Q: The target is the SKP1 component POZ domain-containing protein from Marchantia polymorpha: MDTEYTLKSGDGKMFEVGMEVVSHCQLLQFVIEDTCSSLIPTPMVNGETLRDFIKLAKAMDSHPEICKEYLLNVDLPILVQLIAAADYLICTKFLELAVKVANDRVSEESCLDMLNKHLSPSRSGHYANILVEMRSMKV

The starting antibody Fv, numbered sequentially along each chain, is: VH: QVQLQQSGPELVRPGASVKMSCKASGYNLTSLDMHWVKQRPGQALEWIGMIDPYNGKATLNQKFRGKATLNVDKSSNTAYMQLSSLTSEDSAVYYCARDLLELDYWGQGTTLTVSS VL: DIQMTQSPASLSASVGETVTITCRASENVDSYLTWYQQKQGKSPQLLVYNAKRLAEGVPSRFSGSGSGTQFSLKINSLQPEDFGGYFCQHDYYKHYTFGGGTKLEVK

This is the structural model for those sequences.
């Protein structure tokens, strides 16, 4: 049950992770099921971003408020890279938190511009709709 | 308010073992790595290793393999480090520190004295 | 293994002076370099993270700079409370190394 997997970043860095990270990422789960491999390439994510993502994903379930506080204070380019990584890895819980933080840090218009710039049109439209829904739920 | 409270000073004989504790308050030991750091008087900080409380897996500095053993007891919210086969070189202050992306909270330190 | 070479090992300065401490990594660590302050008899405290970001409550007379392999901590207009130890550290995926430290003493 403590099976470990190795993630390989786009720049060739290697990271050992377990289910505490893999369980957040549908892409990783899908690759594991399809290939039965313990080595999982993640070519769209560089090592710097993958390191930060792994550490935050480990804490996401038990310490979401600590993760939110970090994302609120981190440099905006780093937040954007984490959003892109969560999108690529299909980590819905992480992505929703990071997008909500981006929306809180910048205007809704700037957040949508950021999403359009860094996500595909279909994915940015998807997350724009999610932001509208989240705003409605606050009410 | 996050605090890491470490066990009190230890005076031990060479060849013995010691187990020191680091009790977390203000958050639960569930997934944030806990680090252990050695500092001899007037010397630099030296990384001993870390433990992932999610799965209990430790990563140790090669220098401390066979010397240090790291554990977490989630029920008491406490991390432990055991040092074995003590020598005078092990006399130091030992810190625990919490890691999210950097070591943001440190314990007050446990002084270990190994005297002949 | 990434080695952190910190210099100088000790430094004497007067209140009001400006000092610079350097830290060199043996390999590229991007911006993941942290500075800690350790006053005599106390545990380390976070000072600067991500090479350049001041931790909460740290005075603006502190500044960090650098990326890749060369990093500096600058302290403008030293205050009496600034004397003590300073350490750099890198954190790049299960590799954690402290620099040798700098002892900042009153002249």
């Amino acid at each position: 049950m403590d099976t470990e997997y190795t993630l390989k970043s786009g720049d060739g860095k290697m990271f050992e992770v377990g289910m505490e990270v893999v369980s957040h990422c549908q892409l990783l789960q899908f690759v594991i099921e399809d290939t039965c491999s313990s080595l999982i390439p993640t070519p769209m994510v560089n090592g710097e971003t993958l390191r930060d993502f792994i550490k935050l994903a480990k804490a996401m379930d038990s310490h979401p408020e600590i993760c939110k506080e970090y994302l609120l204070n981190v440099d905006l380019p780093i937040l954007v890279q984490l959003i892109a990584a969560a999108d690529y890895l299909i980590c819905t819980k992480f992505l929703e938190l990071a997008v909500k933080v981006a929306n809180d840090r910048v205007s809704e218009e700037s957040c949508l511009d950021m999403l359009n710039k860094h996500l595909s049109p279909s994915r940015s439209g998807h997350y724009a709709n999610i932001l509208v829904e989240m705003r409605s739920m606050k009410v | 308010q996050v605090q890491l409270q470490q066990s009190g000073p230890e005076l031990v004989r060479p060849g013995a073992s010691v187990k020191m504790s680091c009790k977390a308050s203000g958050y639960n030991l569930t997934s944030l790595d806990m680090h252990w750091v050695k500092q001899r008087p007037g010397q630099a900080l030296e990384w001993i290793g870390m433990i992932d409380p999610y799965n209990g897996k430790a990563t140790l500095n090669q220098k401390f393999r066979g010397k240090a053993t790291l554990n977490v007891d989630k029920s008491s919210n406490t991390a432990y480090m055991q040092l074995s086969s003590l020598t005078s070189e092990d006399s130091a202050v030992y810190y625990c520190a919490r890691d999210l992306l950097e070591l943001d909270y440190w314990g007050q330190g446990t002084t270990l004295t190994v005297s002949s | 293994d990434i080695q952190m070479t910190q210099s100088p090992a000790s430094l004497s300065a007067s209140v009001g002076e400006t000092v610079t401490i350097t830290c060199r990594a043996s390999e590229n660590v991007d911006s993941y370099l942290t500075w800690y302050q350790q006053k005599q008899g106390k545990s380390p405290q976070l000072l600067v993270y991500n090479a350049k970001r001041l931790a909460e409550g740290v005075p603006s007379r502190f500044s960090g700079s650098g990326s890749g392999t060369q990093f500096s901590l600058k302290i403008n207009s030293l205050q009496p409370e600034d004397f003590g130890g300073y350490f750099c550290q890198h954190d790049y995926y299960k590799h954690y190394t402290f620099g040798g430290g700098t002892k900042l003493e009153v002249k």

A: All structures and binding effects discussed here are computed predictions, not measurements.

Q: Is the VH p.Asn28Phe variant expected to keep, gain or lose binding?

A: It is likely to lose a great deal. VH Asn28 makes a backbone hydrogen bond to target His63, and with phenylalanine the complex cannot be modelled reliably. A bulky ring may be unwelcome here, but no contacts are available to show why.

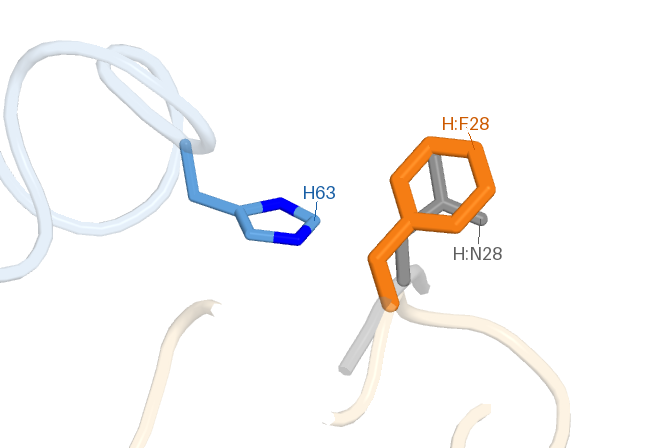
VH p.Asn28Phe beside target His63, with the old side chain gray, the new one orange and target residues blue. In every panel, a dashed line is a polar contact in that particular model; the discussion ignores those that don't recur across predictions.

Q: Any binding benefit from VH p.Leu100Tyr/VL p.Arg53Tyr?

A: None, it is a large predicted liability. VH Leu100 rests against target Ile66, while VL Arg53 hydrogen-bonds to the target's Asn73 backbone and pairs with its Asp75. The variant has no dependable placement, and neither tyrosine can be blamed alone.

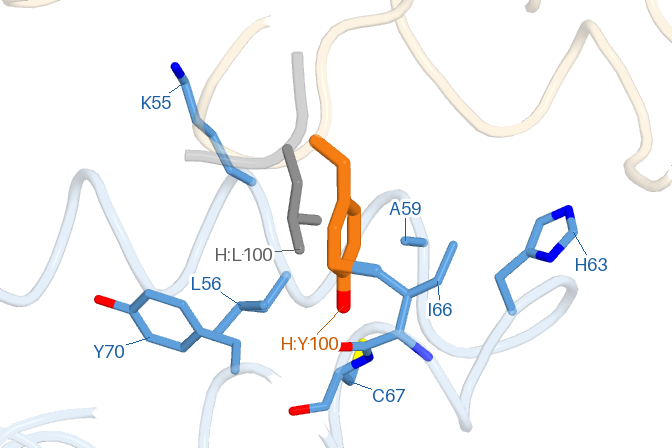
VH p.Leu100Tyr among target Ala59, His63, Ile66 and Tyr70.

Q: Would VH p.Leu101Met/VL p.Arg53Ile strengthen the grip?

A: Yes, predicted binding strengthens, and this becomes the running best. VH Met101 keeps leucine's packing against target Asp52, Lys55, Leu56 and Tyr70, adding backbone hydrogen bonds to Arg51 and Lys55. VL Ile53 trades arginine's polar contacts for nonpolar contact with target Val74. VL Lys52 takes over the salt bridge to target Asp75, and VL Tyr49 and Asn50 engage target Tyr70, though some hydrogen bonds elsewhere disappear. This step alone cannot divide the credit.

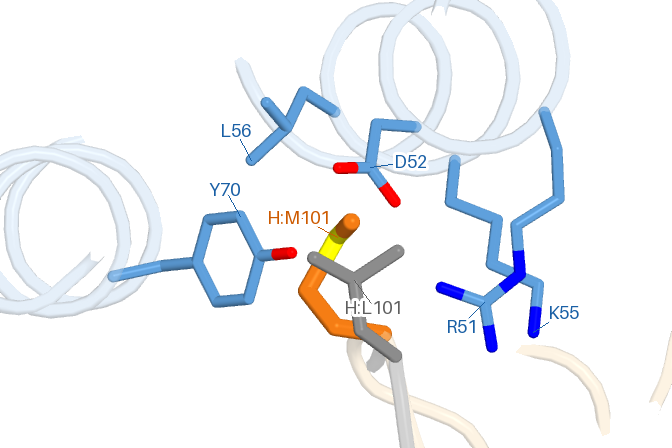
VH p.Leu101Met with target Arg51, Asp52, Lys55, Leu56 and Tyr70.

Q: Should VL p.Ile53Tyr keep, gain or lose binding?

A: A large loss is predicted. The ring lies against target Asp75 instead of Val74, and VL Tyr49 loses its packing with target Tyr70. The compact isoleucine probably fits this patch better.

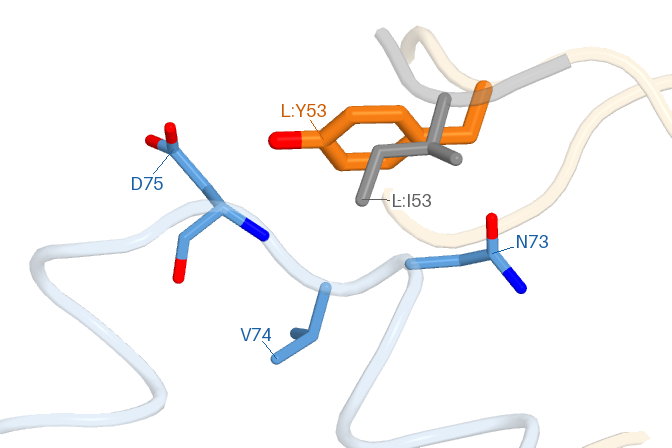
VL p.Ile53Tyr with target Asn73, Val74 and Asp75.

Q: Is there any benefit from VL p.Asn50Asp/p.Lys52Gly?

A: No, the pair is a predicted liability. VL Asp50 only grazes target Tyr70, where asparagine makes a hydrogen bond, and VL Gly52 gives up the salt bridge to target Asp75. Either loss could be responsible.

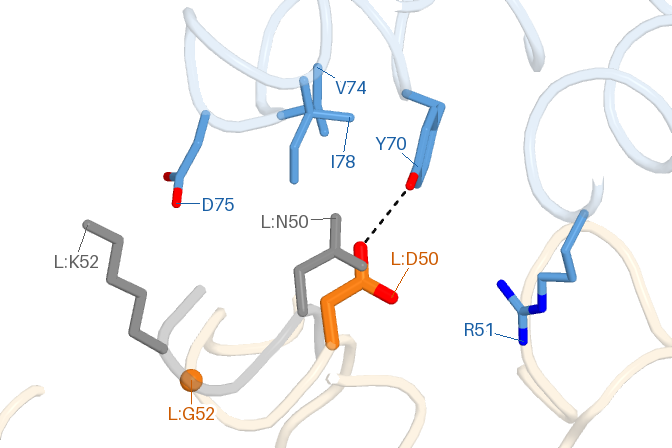
VL p.Asn50Asp/p.Lys52Gly near target Tyr70, Val74 and Asp75.

Q: Would VH p.Lys57Gln tighten the hold?

A: No, modelled binding stays roughly where it is, so lysine remains. Its packing and salt bridge with target Glu4 give way to a faint touch on Asp2, suggesting that this charge pair contributes little.

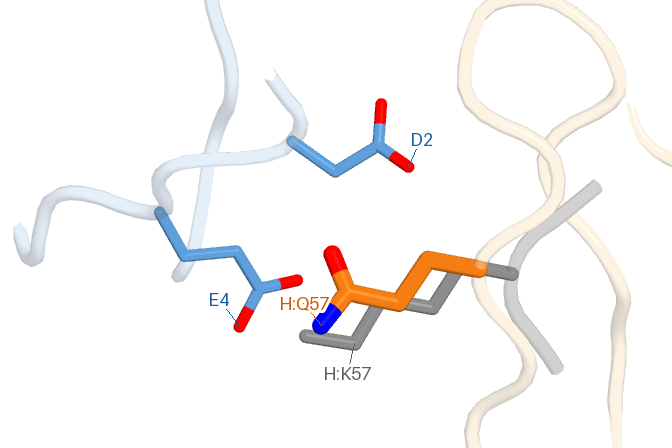
VH p.Lys57Gln with target Asp2 and Glu4.

Q: What is expected of VL p.Asp91Ser: binding kept, gained or lost?

A: Likely lost, to a clear degree. Aspartate forms salt bridges with target Arg51 and Lys55, whereas serine only hydrogen-bonds to Arg51. These basic helix residues seem to favor a negatively charged partner.

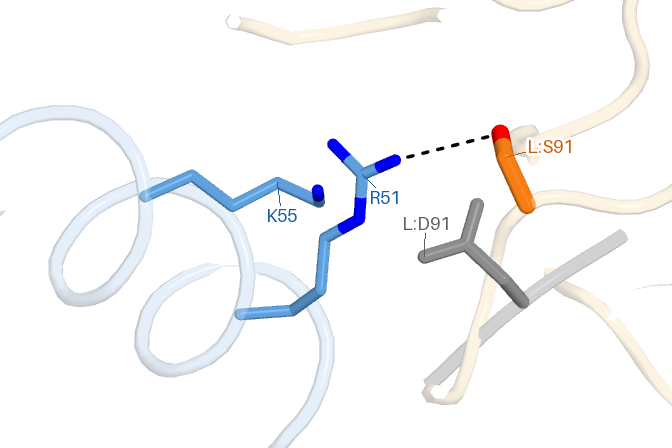
VL p.Asp91Ser with target Arg51 and Lys55.

Q: Any benefit from VL p.Tyr96Met?

A: No predicted benefit and no harm, so the running best stands. Methionine drops tyrosine's hydrogen bond to target Lys55 and finds no lasting contact. That bond appears dispensable, perhaps because the lysine has acidic partners too.

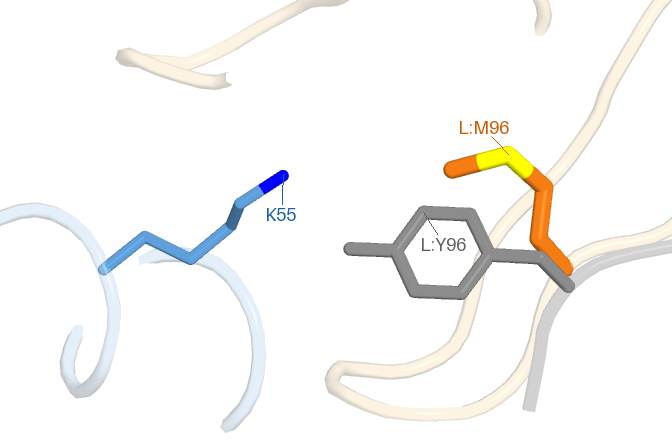
VL p.Tyr96Met beside target Lys55.

Q: Does VH p.Asp33Phe strengthen the grip?

A: No, it weakens the predicted grip. A salt bridge with target Lys58 becomes simple packing. A ring can lie along lysine's carbon chain but cannot balance its charge, which plausibly explains the cost.

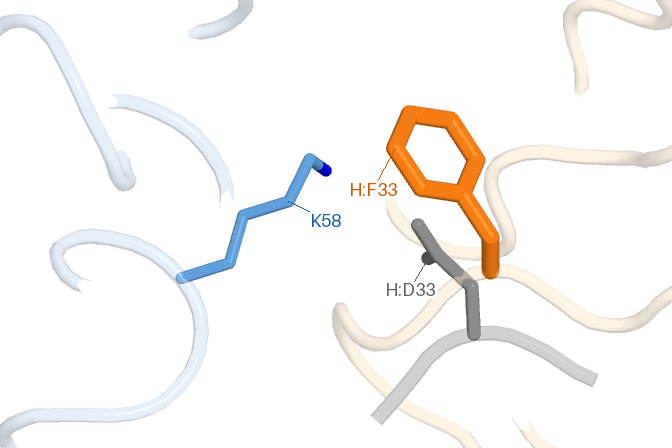
VH p.Asp33Phe beside target Lys58.

Q: Is VH p.Leu100Lys/VL p.Asp91Arg likely to keep, gain or lose binding?

A: It is expected to lose heavily, and no reliable bound structure emerges. Lysine puts a charge where leucine meets the hydrophobic target Ile66, and arginine replaces the acid paired with target Arg51 and Lys55. Both look unfavorable, but their effects cannot be separated.

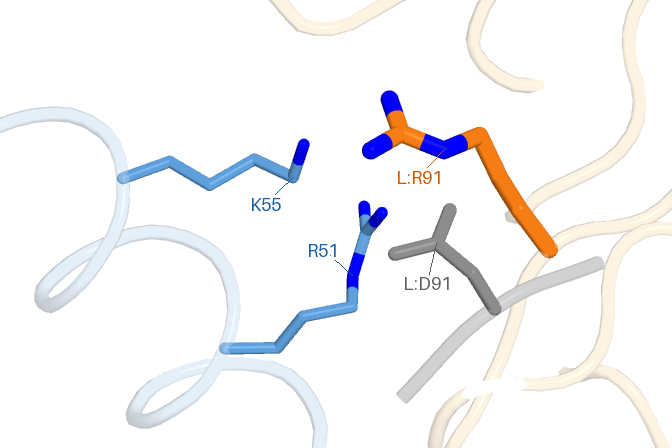
VL p.Asp91Arg with target Arg51 and Lys55.

Q: Any benefit from the reversion VL p.Ile53Arg?

A: None, it is a computed liability. Arginine regains its bonds to target Asn73 and Asp75, but VL Lys52 loses its own bridge to that aspartate, and VL Tyr49 comes away from target Tyr70. This isolates isoleucine as helpful, possibly because it lets its neighbors engage.

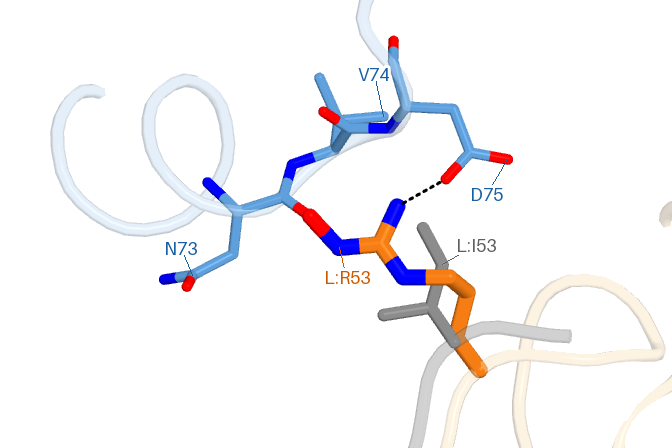
VL p.Ile53Arg with target Asn73, Val74 and Asp75.

Q: Would VH p.Met101Phe/VL p.Tyr92Val strengthen binding?

A: No, predicted binding is far weaker. VH Phe101 packs against the same residues as methionine but lacks the backbone hydrogen bond to target Lys55. The smaller VL Val92 loses tyrosine's contact with target Lys13 and Phe15. Lost aromatic packing may matter, though neither substitution is tested alone.

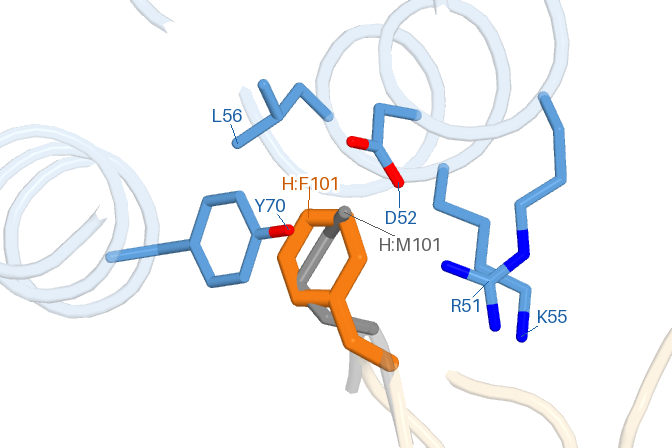
VH p.Met101Phe with target Arg51, Asp52, Lys55, Leu56 and Tyr70.

Q: Should VL p.Ser31Arg keep, gain or lose binding?

A: A gain is predicted, making this the running best. Serine merely brushes target Ile78, while arginine packs against Ile78 and Glu48 and forms salt bridges with Glu48 and Asp52. Its reach and positive charge apparently suit this acidic stretch of helix, even though VH Met101 and VL Asp91 lose their bonds to target Lys55.

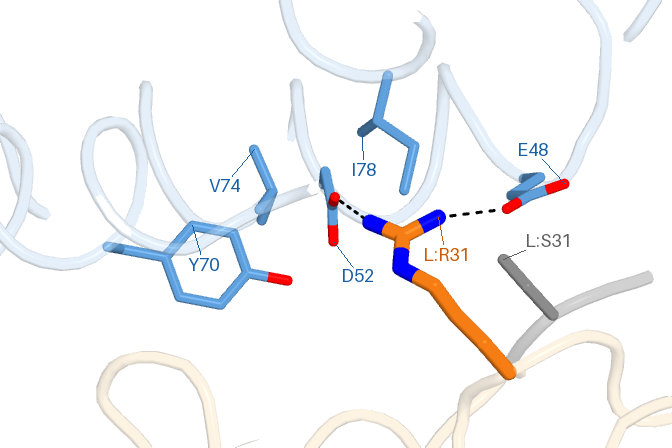
VL p.Ser31Arg near target Glu48, Asp52 and Ile78.

Q: Does VH p.Asn28Thr bring any benefit?

A: Neither benefit nor harm is predicted, and asparagine stays. By this step neither side chain holds a stable contact with the target, which fits a small polar replacement making little difference.

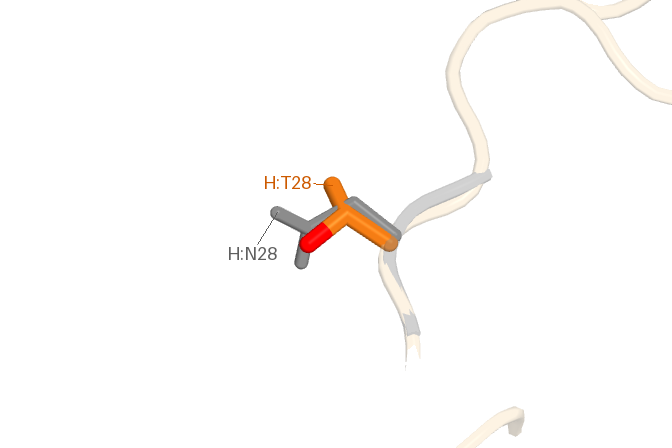
VH p.Asn28Thr, with no target residue near enough to draw.

Q: Would VH p.Asp52Gln firm up the grip?

A: No, computed binding is about level, so it is not carried forward. Aspartate pairs with target Lys58 but sits near the like-charged Glu20, and glutamine scarcely reaches either. Removing an attraction and a repulsion together may cancel out.

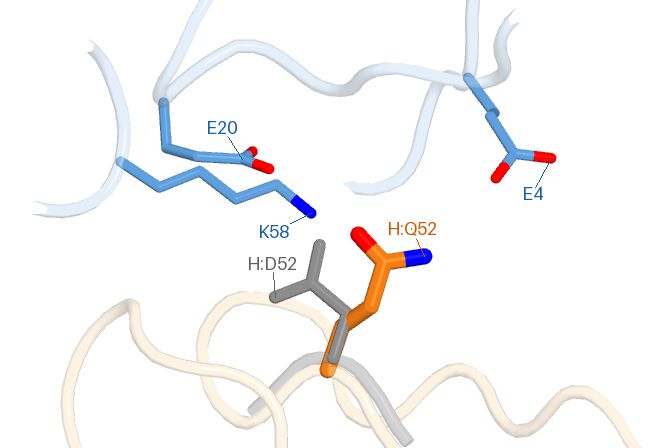
VH p.Asp52Gln with target Glu4, Glu20 and Lys58.

Q: Is VL p.Tyr32Met expected to keep, gain or lose binding?

A: It is expected to gain, and becomes the running best. Methionine keeps the packing against target Glu48 and Arg51 but gives up tyrosine's hydrogen bonds and all contact with Asp52. VH Ser31 gains packing with target Lys58, yet the contacts do not readily explain the improvement.

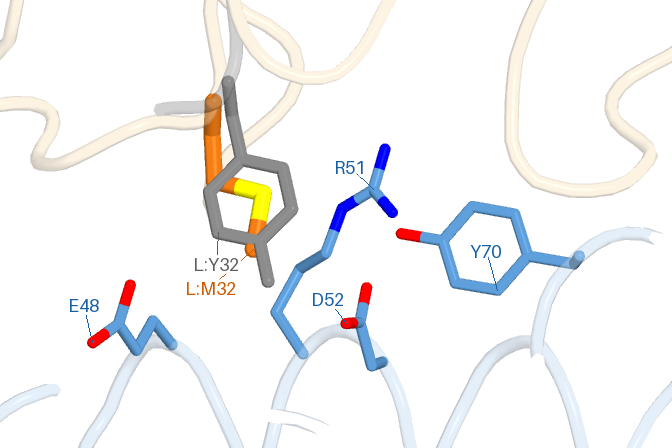
VL p.Tyr32Met with target Glu48, Arg51, Asp52 and Tyr70.

Q: Which design is best overall?

A: The one carrying VH p.Leu101Met and VL p.Ser31Arg/p.Tyr32Met/p.Arg53Ile. It is predicted to bind far better than the start, with a confidently modelled interface: VH: QVQLQQSGPELVRPGASVKMSCKASGYNLTSLDMHWVKQRPGQALEWIGMIDPYNGKATLNQKFRGKATLNVDKSSNTAYMQLSSLTSEDSAVYYCARDLMELDYWGQGTTLTVSS VL: DIQMTQSPASLSASVGETVTITCRASENVDRMLTWYQQKQGKSPQLLVYNAKILAEGVPSRFSGSGSGTQFSLKINSLQPEDFGGYFCQHDYYKHYTFGGGTKLEVK

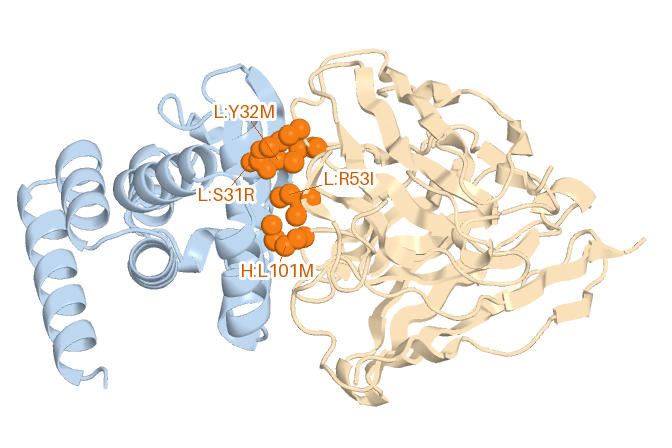
The whole final complex, with the target pale blue, the binder pale orange and side chains that differ from the start as orange spheres.

Q: What does this target want from a binder?

A: The predictions favor complementary charges along its helices: VL Arg31 for target Glu48 and Asp52, VL Asp91 for target Arg51, and VH Asp33 for target Lys58. Beside these they favor nonpolar, nonaromatic side chains: VL Ile53 on target Val74, and VL Met32 against target Glu48 and Arg51.

With evidence only from paired substitutions, they also support VH Leu100 on target Ile66, VH Met101 against target Leu56 and Tyr70, an aromatic VL Tyr92, and VL Asn50 and Lys52 as polar partners for target Tyr70 and Asp75. Glutamine at VH 52 or 57, threonine at VH 28 and methionine at VL 96 are each tolerated.

They argue against removing the acids at VH 33 and VL 91, restoring arginine at VL 53, and especially placing an aromatic ring at VH 28 or VL 53.